User: Which surface does this antibody Fv cover on its target, the UPF0237 protein ENN33_10635 from Ignavibacteria?

Target: MEKFPADDSTPASNELAEGRVIITSFGLNEPGIVAAITKSLSEAKCDIQDISQKLMEEFFTMIMIVDITNSPKDFKELQQELKEVAEKLNIKIYLQHEDVFRMMHRL

Starting design: VH: EVKLDETGGGLVQPGRPMKLSCVASGFDFSRVSMNWVRQSPEKGLEWVAQILNRVYKYETYYSDSVKGRFTISRDDSKSSVYLQMNNLRAEDMGIYYCTSGRNPLQYWGQGTLVTVSA VL: DVVMTQTPLSLPVSLGDQASISCRSSQSHVDSNKYTPLHWYLQKPGQSPKLLIYKDPKRASGVPDRFSGSGSGTDFTLKISRVEAEDLGVYFCSQRLNNKTTFGGGTKLEIK

Model: Numbering each chain sequentially, the heavy chain covers target L16 to R20, D67 to N70, E98 and D99. The light chain covers target K45, the I68 to K73 loop and E77. All structures and effects on binding here are a model's predictions, presumably reasonable guesses, and none is measured.

User: The starting design is our first template. What do heavy-chain G26V and light-chain T36E do?

Model: The pair underperforms in silico. Neither original residue has a steady contact with the target, and the variant cannot be placed reliably, so contacts leave the result unexplained.

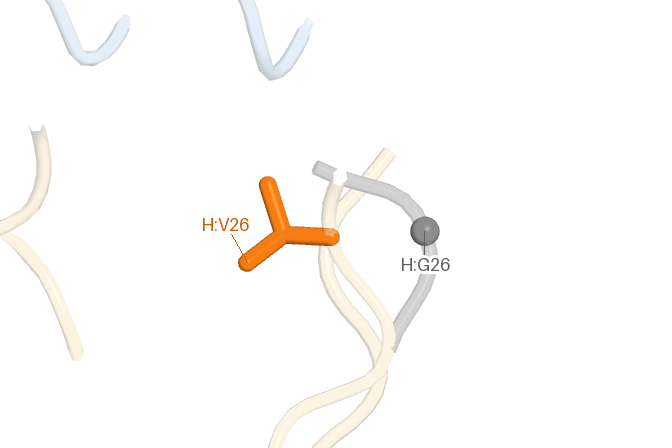
Heavy-chain G26V on the template's pose, with no target residue near enough to draw; close-ups show old side chains gray, new ones orange and target residues blue. The close-ups each come from a single predicted structure, whose polar contacts are dashed; the text goes by what most predictions agree on, which may be fewer bonds.

User: What about heavy-chain G26Y and R31H with light-chain K55N?

Model: Predicted affinity falls, and the pose is uncertain. In the template, heavy-chain R31 forms a salt bridge with target D99, while light-chain K55 hydrogen-bonds to the backbone of the target's I68 to K73 loop. Shorter, mostly neutral replacements plausibly cannot do either job.

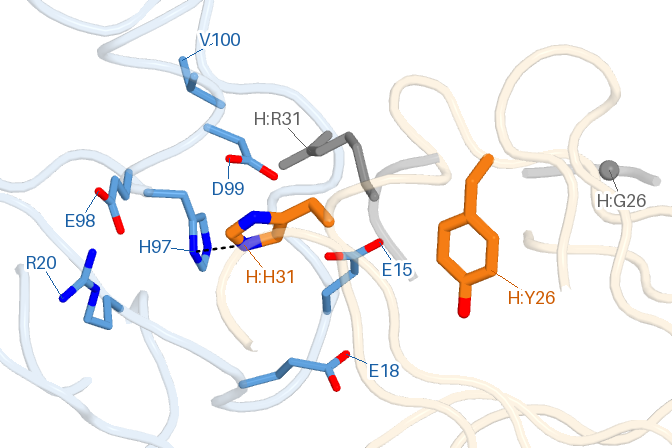
Heavy-chain R31H and G26Y, with target residues including E15, E18 and D99.

User: And heavy-chain N53S, V55I and S100T?

Model: Predicted affinity rises sharply, making this the template. Where asparagine only grazes target E18, heavy-chain S53 sits against it and forms a hydrogen bond. Heavy-chain I55 contacts target E18, R20 and D99, whereas valine meets E98 and D99. Heavy-chain T100 brushes target L16, and heavy-chain Y107 gains a hydrogen bond to target E15. A closer fit around E18 may be the reason, though no mutation is isolated.

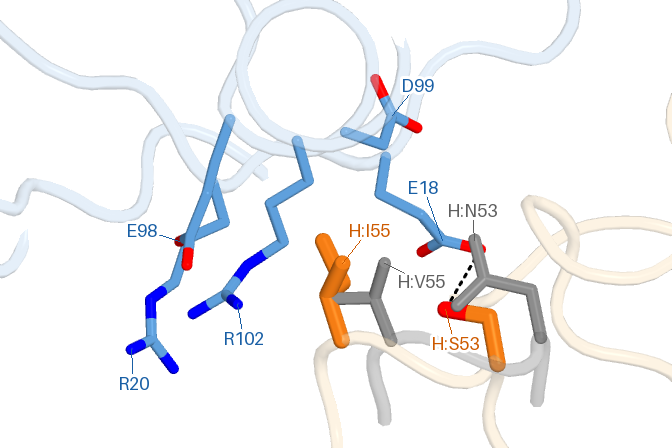
Heavy-chain V55I and N53S, with target E18, R20, E98, D99 and R102.

User: How does a round of heavy-chain T100I with light-chain Y35D and K58P go?

Model: It underperforms badly in silico, with no dependable pose. The template's light-chain Y35 lies against target K45, N70 and P72, and light-chain K58 bonds to target E77 and the P72 backbone. Aspartate lacks the ring and proline lacks the charge, so both could plausibly loosen this edge.

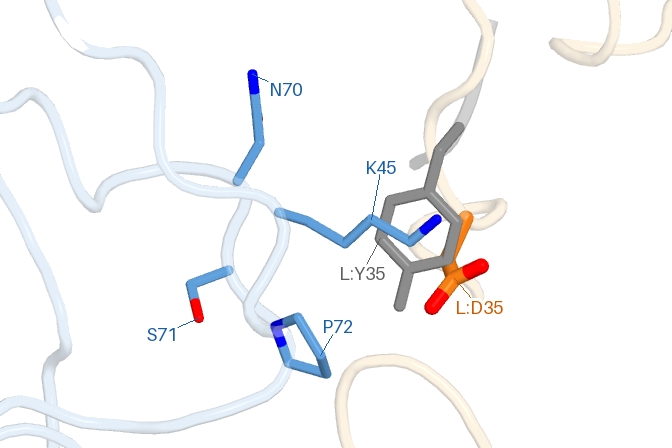
Light-chain Y35D, with target K45, N70, S71 and P72.

User: What happens with light-chain Y35V and S61K?

Model: They are predicted to weaken binding. Valine only skims target N70, giving up the ring's contacts with K45 and P72, probably because it is too short. The lysine makes just glancing contact with target P11 and E15.

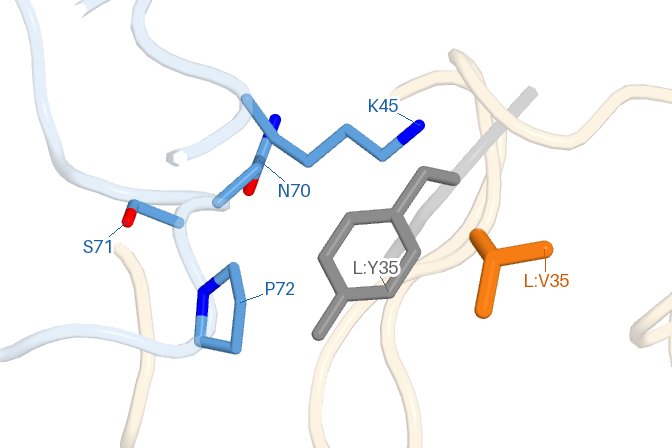
Light-chain Y35V, with target K45, N70, S71 and P72.

User: And heavy-chain V32T with Y56Q?

Model: That combination is predicted to be very harmful, and its placement is unclear. In the template, heavy-chain V32 rests on target L16, and heavy-chain Y56 lies against target E18 and R20 while hydrogen-bonding to D67. Threonine adds polarity beside a leucine and glutamine removes a flat ring, so either could spoil the packing.

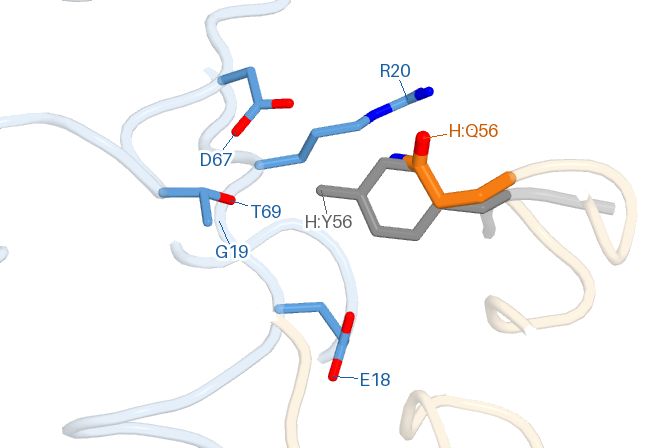
Heavy-chain Y56Q, with target E18, G19, R20, D67 and T69.

User: What comes of heavy-chain Y107I and light-chain R96Y?

Model: This variant outperforms the template in silico and replaces it. Isoleucine gives up tyrosine's contacts with target E15 and L16, while light-chain Y96 grazes target T69 and N70, where arginine has no steady contact. Heavy-chain N103 gains a hydrogen bond to the target T69 backbone, but heavy-chain R102 loses its salt bridge to target D67. These trades do not clearly explain the gain.

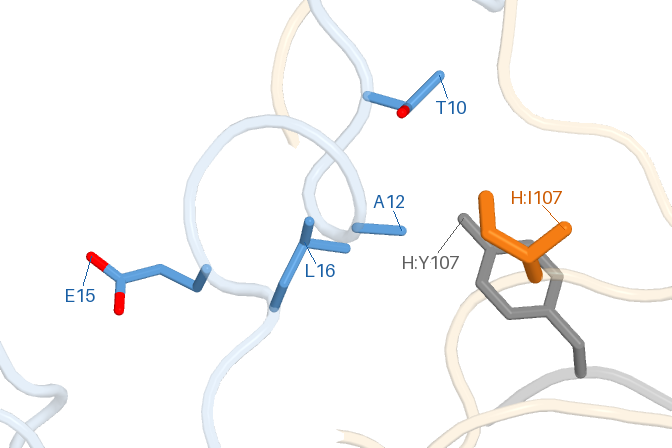
Heavy-chain Y107I, with target T10, A12, E15 and L16.

User: How about heavy-chain D28T, R31V and Q106D?

Model: Predicted affinity drops. Valine still touches target D99 but cannot form arginine's salt bridge, a likely cost. The other two positions touch the target only lightly, before and after.

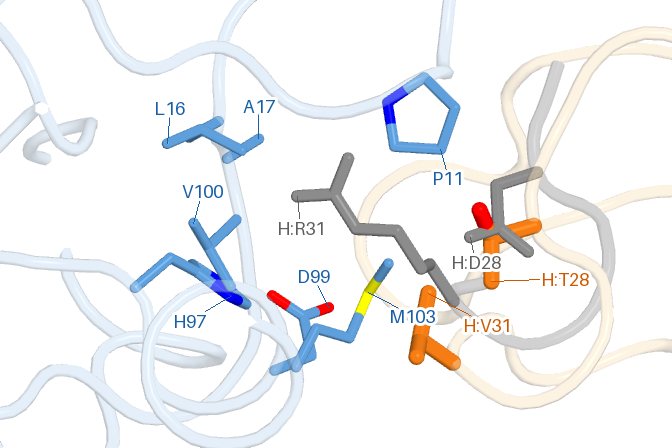
Heavy-chain R31V and D28T, with target residues including P11, D99 and M103.

User: What do heavy-chain S33K and Q106F do alongside light-chain Y96L?

Model: Together they are predicted to be harmful. Lysine trades serine's hydrogen bonds to target E18 for a salt bridge, phenylalanine settles on target N14 and A17, and leucine only brushes target N70. The pose moves, and heavy-chain S53 and Y56 lose their packing on E18, with Y56 also releasing target D67. A long side chain may crowd this spot despite its complementary charge.

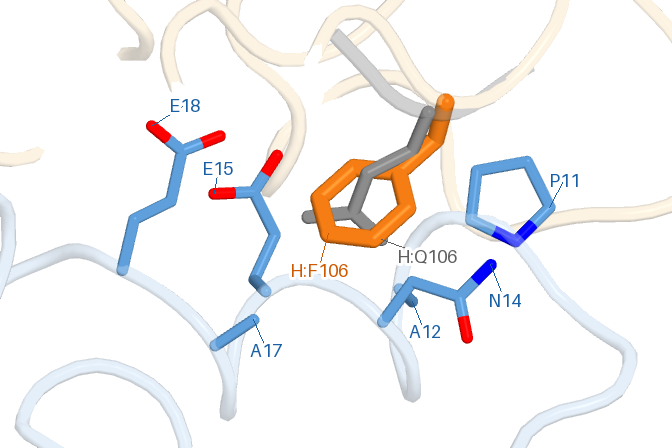
Heavy-chain Q106F, with target residues including N14, E15 and A17.

User: And heavy-chain S33T and N103G with light-chain A60S?

Model: They are predicted to weaken binding greatly. Threonine keeps the hydrogen bonds to target E18, and light-chain position 60 stays out of contact. Glycine, however, loses asparagine's bonds to target N70 and the T69 backbone, and the pose shifts. That missing anchor is the likeliest cause, though it is not isolated.

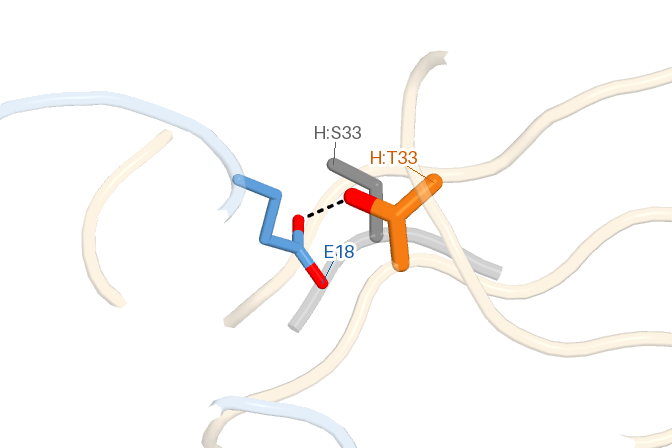
Heavy-chain S33T, with target E18.

User: What about light-chain Y35F, P37L and A60G?

Model: This set is predicted to be helpful and becomes the template. Phenylalanine lets go of target K45 but stays on P72, and leucine extends proline's contact with target N70 to P72 as well. The glycine makes no steady contact. Heavy-chain R31 gains a backbone hydrogen bond with target E18, and heavy-chain Y56 gains a bond to target T69. Nonpolar cover over P72 may seat the whole Fv better.

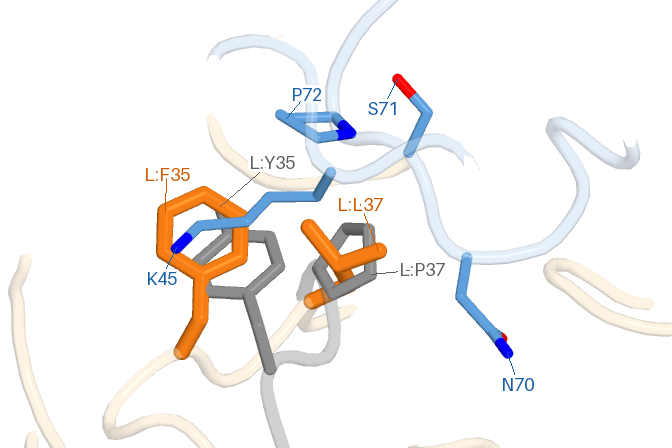
Light-chain P37L and Y35F, with target K45, N70, S71 and P72.

User: How do heavy-chain R31K and Y56G fare with light-chain F35W?

Model: Predicted affinity falls steeply, and the pose changes. Lysine stays beside target D99 without the salt bridge or the backbone bond to E18, although heavy-chain R54 now pairs with D99. Glycine loses all of tyrosine's contacts with target E18, R20, D67 and T69. Tryptophan keeps target P72 and adds K45, evidently too little to compensate.

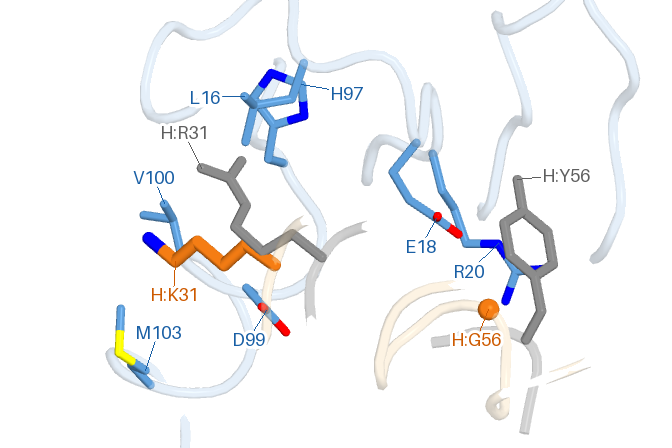
Heavy-chain R31K and Y56G, with target residues including E18, R20 and D99.

User: And heavy-chain S33T with Q106R?

Model: In silico, the pair underperforms. Arginine rests on target L16 as glutamine does, but threonine loses serine's hydrogen bonds to target E18, and heavy-chain Y56 slips off target D67 and T69. Threonine keeps the E18 bonds in the earlier variant, so its extra methyl cannot simply forbid them.

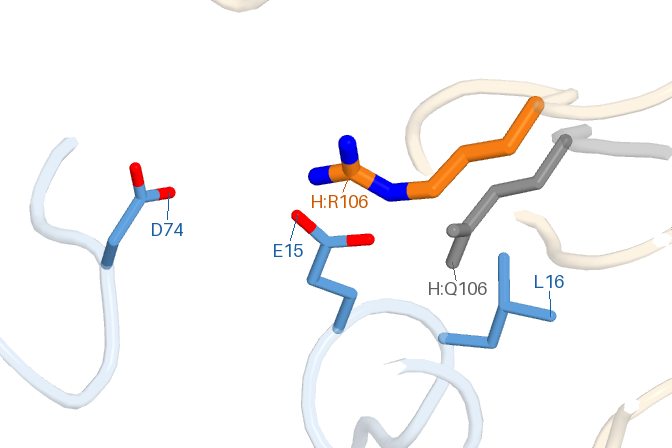
Heavy-chain Q106R, with target E15, L16 and D74.

User: What follows from heavy-chain S53I and light-chain F35L?

Model: Binding is predicted to weaken. Both keep their partners, target E18 and P72 respectively, but the pose shifts and heavy-chain Y56 again loses its packing on target D67 and bond to T69. Heavy-chain R102 regains its salt bridge to D67, without rescuing the result. Extra bulk beside E18 or the missing ring could be responsible.

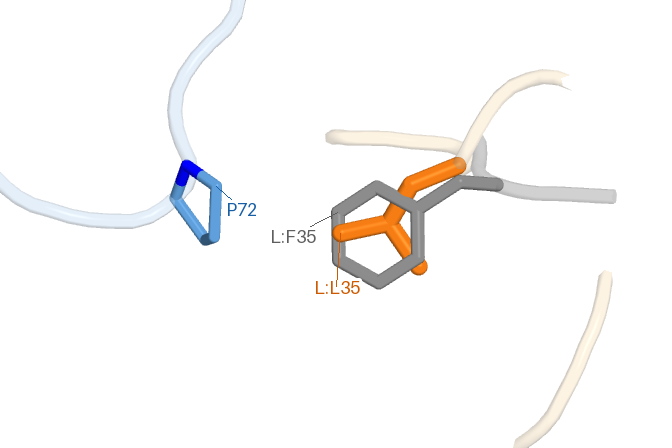
Light-chain F35L, with target P72.

User: What if heavy-chain T100S and light-chain F35Y and L37P restore those starting residues?

Model: The reversal is predicted to be harmful. Serine brushes target L16 much as threonine does. Tyrosine regains target K45, but proline no longer reaches P72, and heavy-chain Y56 loses its hold on target T69. This supports the light-chain F35 and L37 pairing without separating their effects.

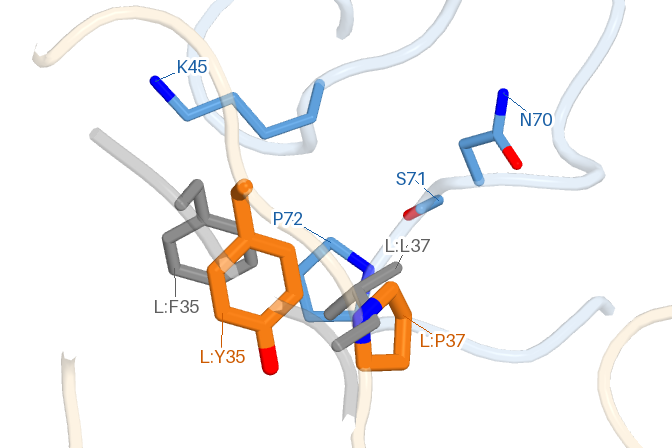
Light-chain F35Y and L37P, with target K45, N70, S71 and P72.

User: Which design comes out best overall?

Model: The template carrying heavy-chain N53S, V55I, S100T and Y107I with light-chain Y35F, P37L, A60G and R96Y. It far outperforms the start in silico, and its predicted interface is confident.

Final design: VH: EVKLDETGGGLVQPGRPMKLSCVASGFDFSRVSMNWVRQSPEKGLEWVAQILSRIYKYETYYSDSVKGRFTISRDDSKSSVYLQMNNLRAEDMGIYYCTTGRNPLQIWGQGTLVTVSA VL: DVVMTQTPLSLPVSLGDQASISCRSSQSHVDSNKFTLLHWYLQKPGQSPKLLIYKDPKRGSGVPDRFSGSGSGTDFTLKISRVEAEDLGVYFCSQYLNNKTTFGGGTKLEIK

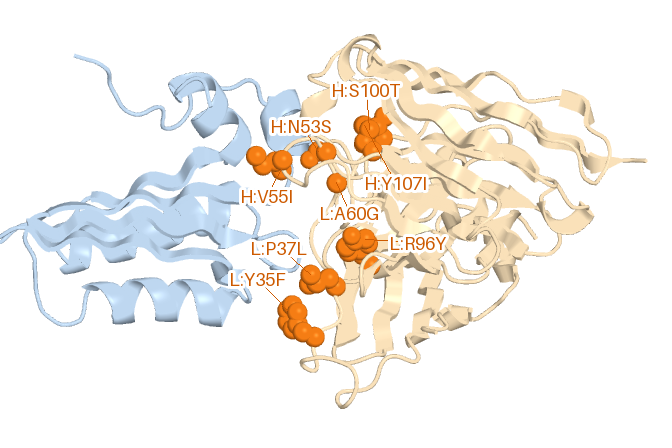
The final complex, with the target pale blue, the binder pale orange and side chains that differ from the start as orange spheres.

User: So what does this target want from a binder?

Model: The predictions favor small polar side chains around target E18, namely heavy-chain S33 and S53, with heavy-chain I55 and the Y56 ring against target R20. That tyrosine's hydroxyl suits target D67 and T69, while heavy-chain N103 bonds to T69 and N70. Nonpolar residues cover target L16, through heavy-chain F27 and V32, and target P72, through light-chain F35 and L37. Long positive side chains complete the interface: heavy-chain R31 for target D99, light-chain K55 for the loop backbone, and light-chain K58 for target D74 and E77.

The predictions disfavor variants that add bulk beside target E18, strip heavy-chain Y56 or N103, remove the ring at light-chain position 35, or replace those positive residues. Because mutations always come in groups here, each single-position preference remains an inference.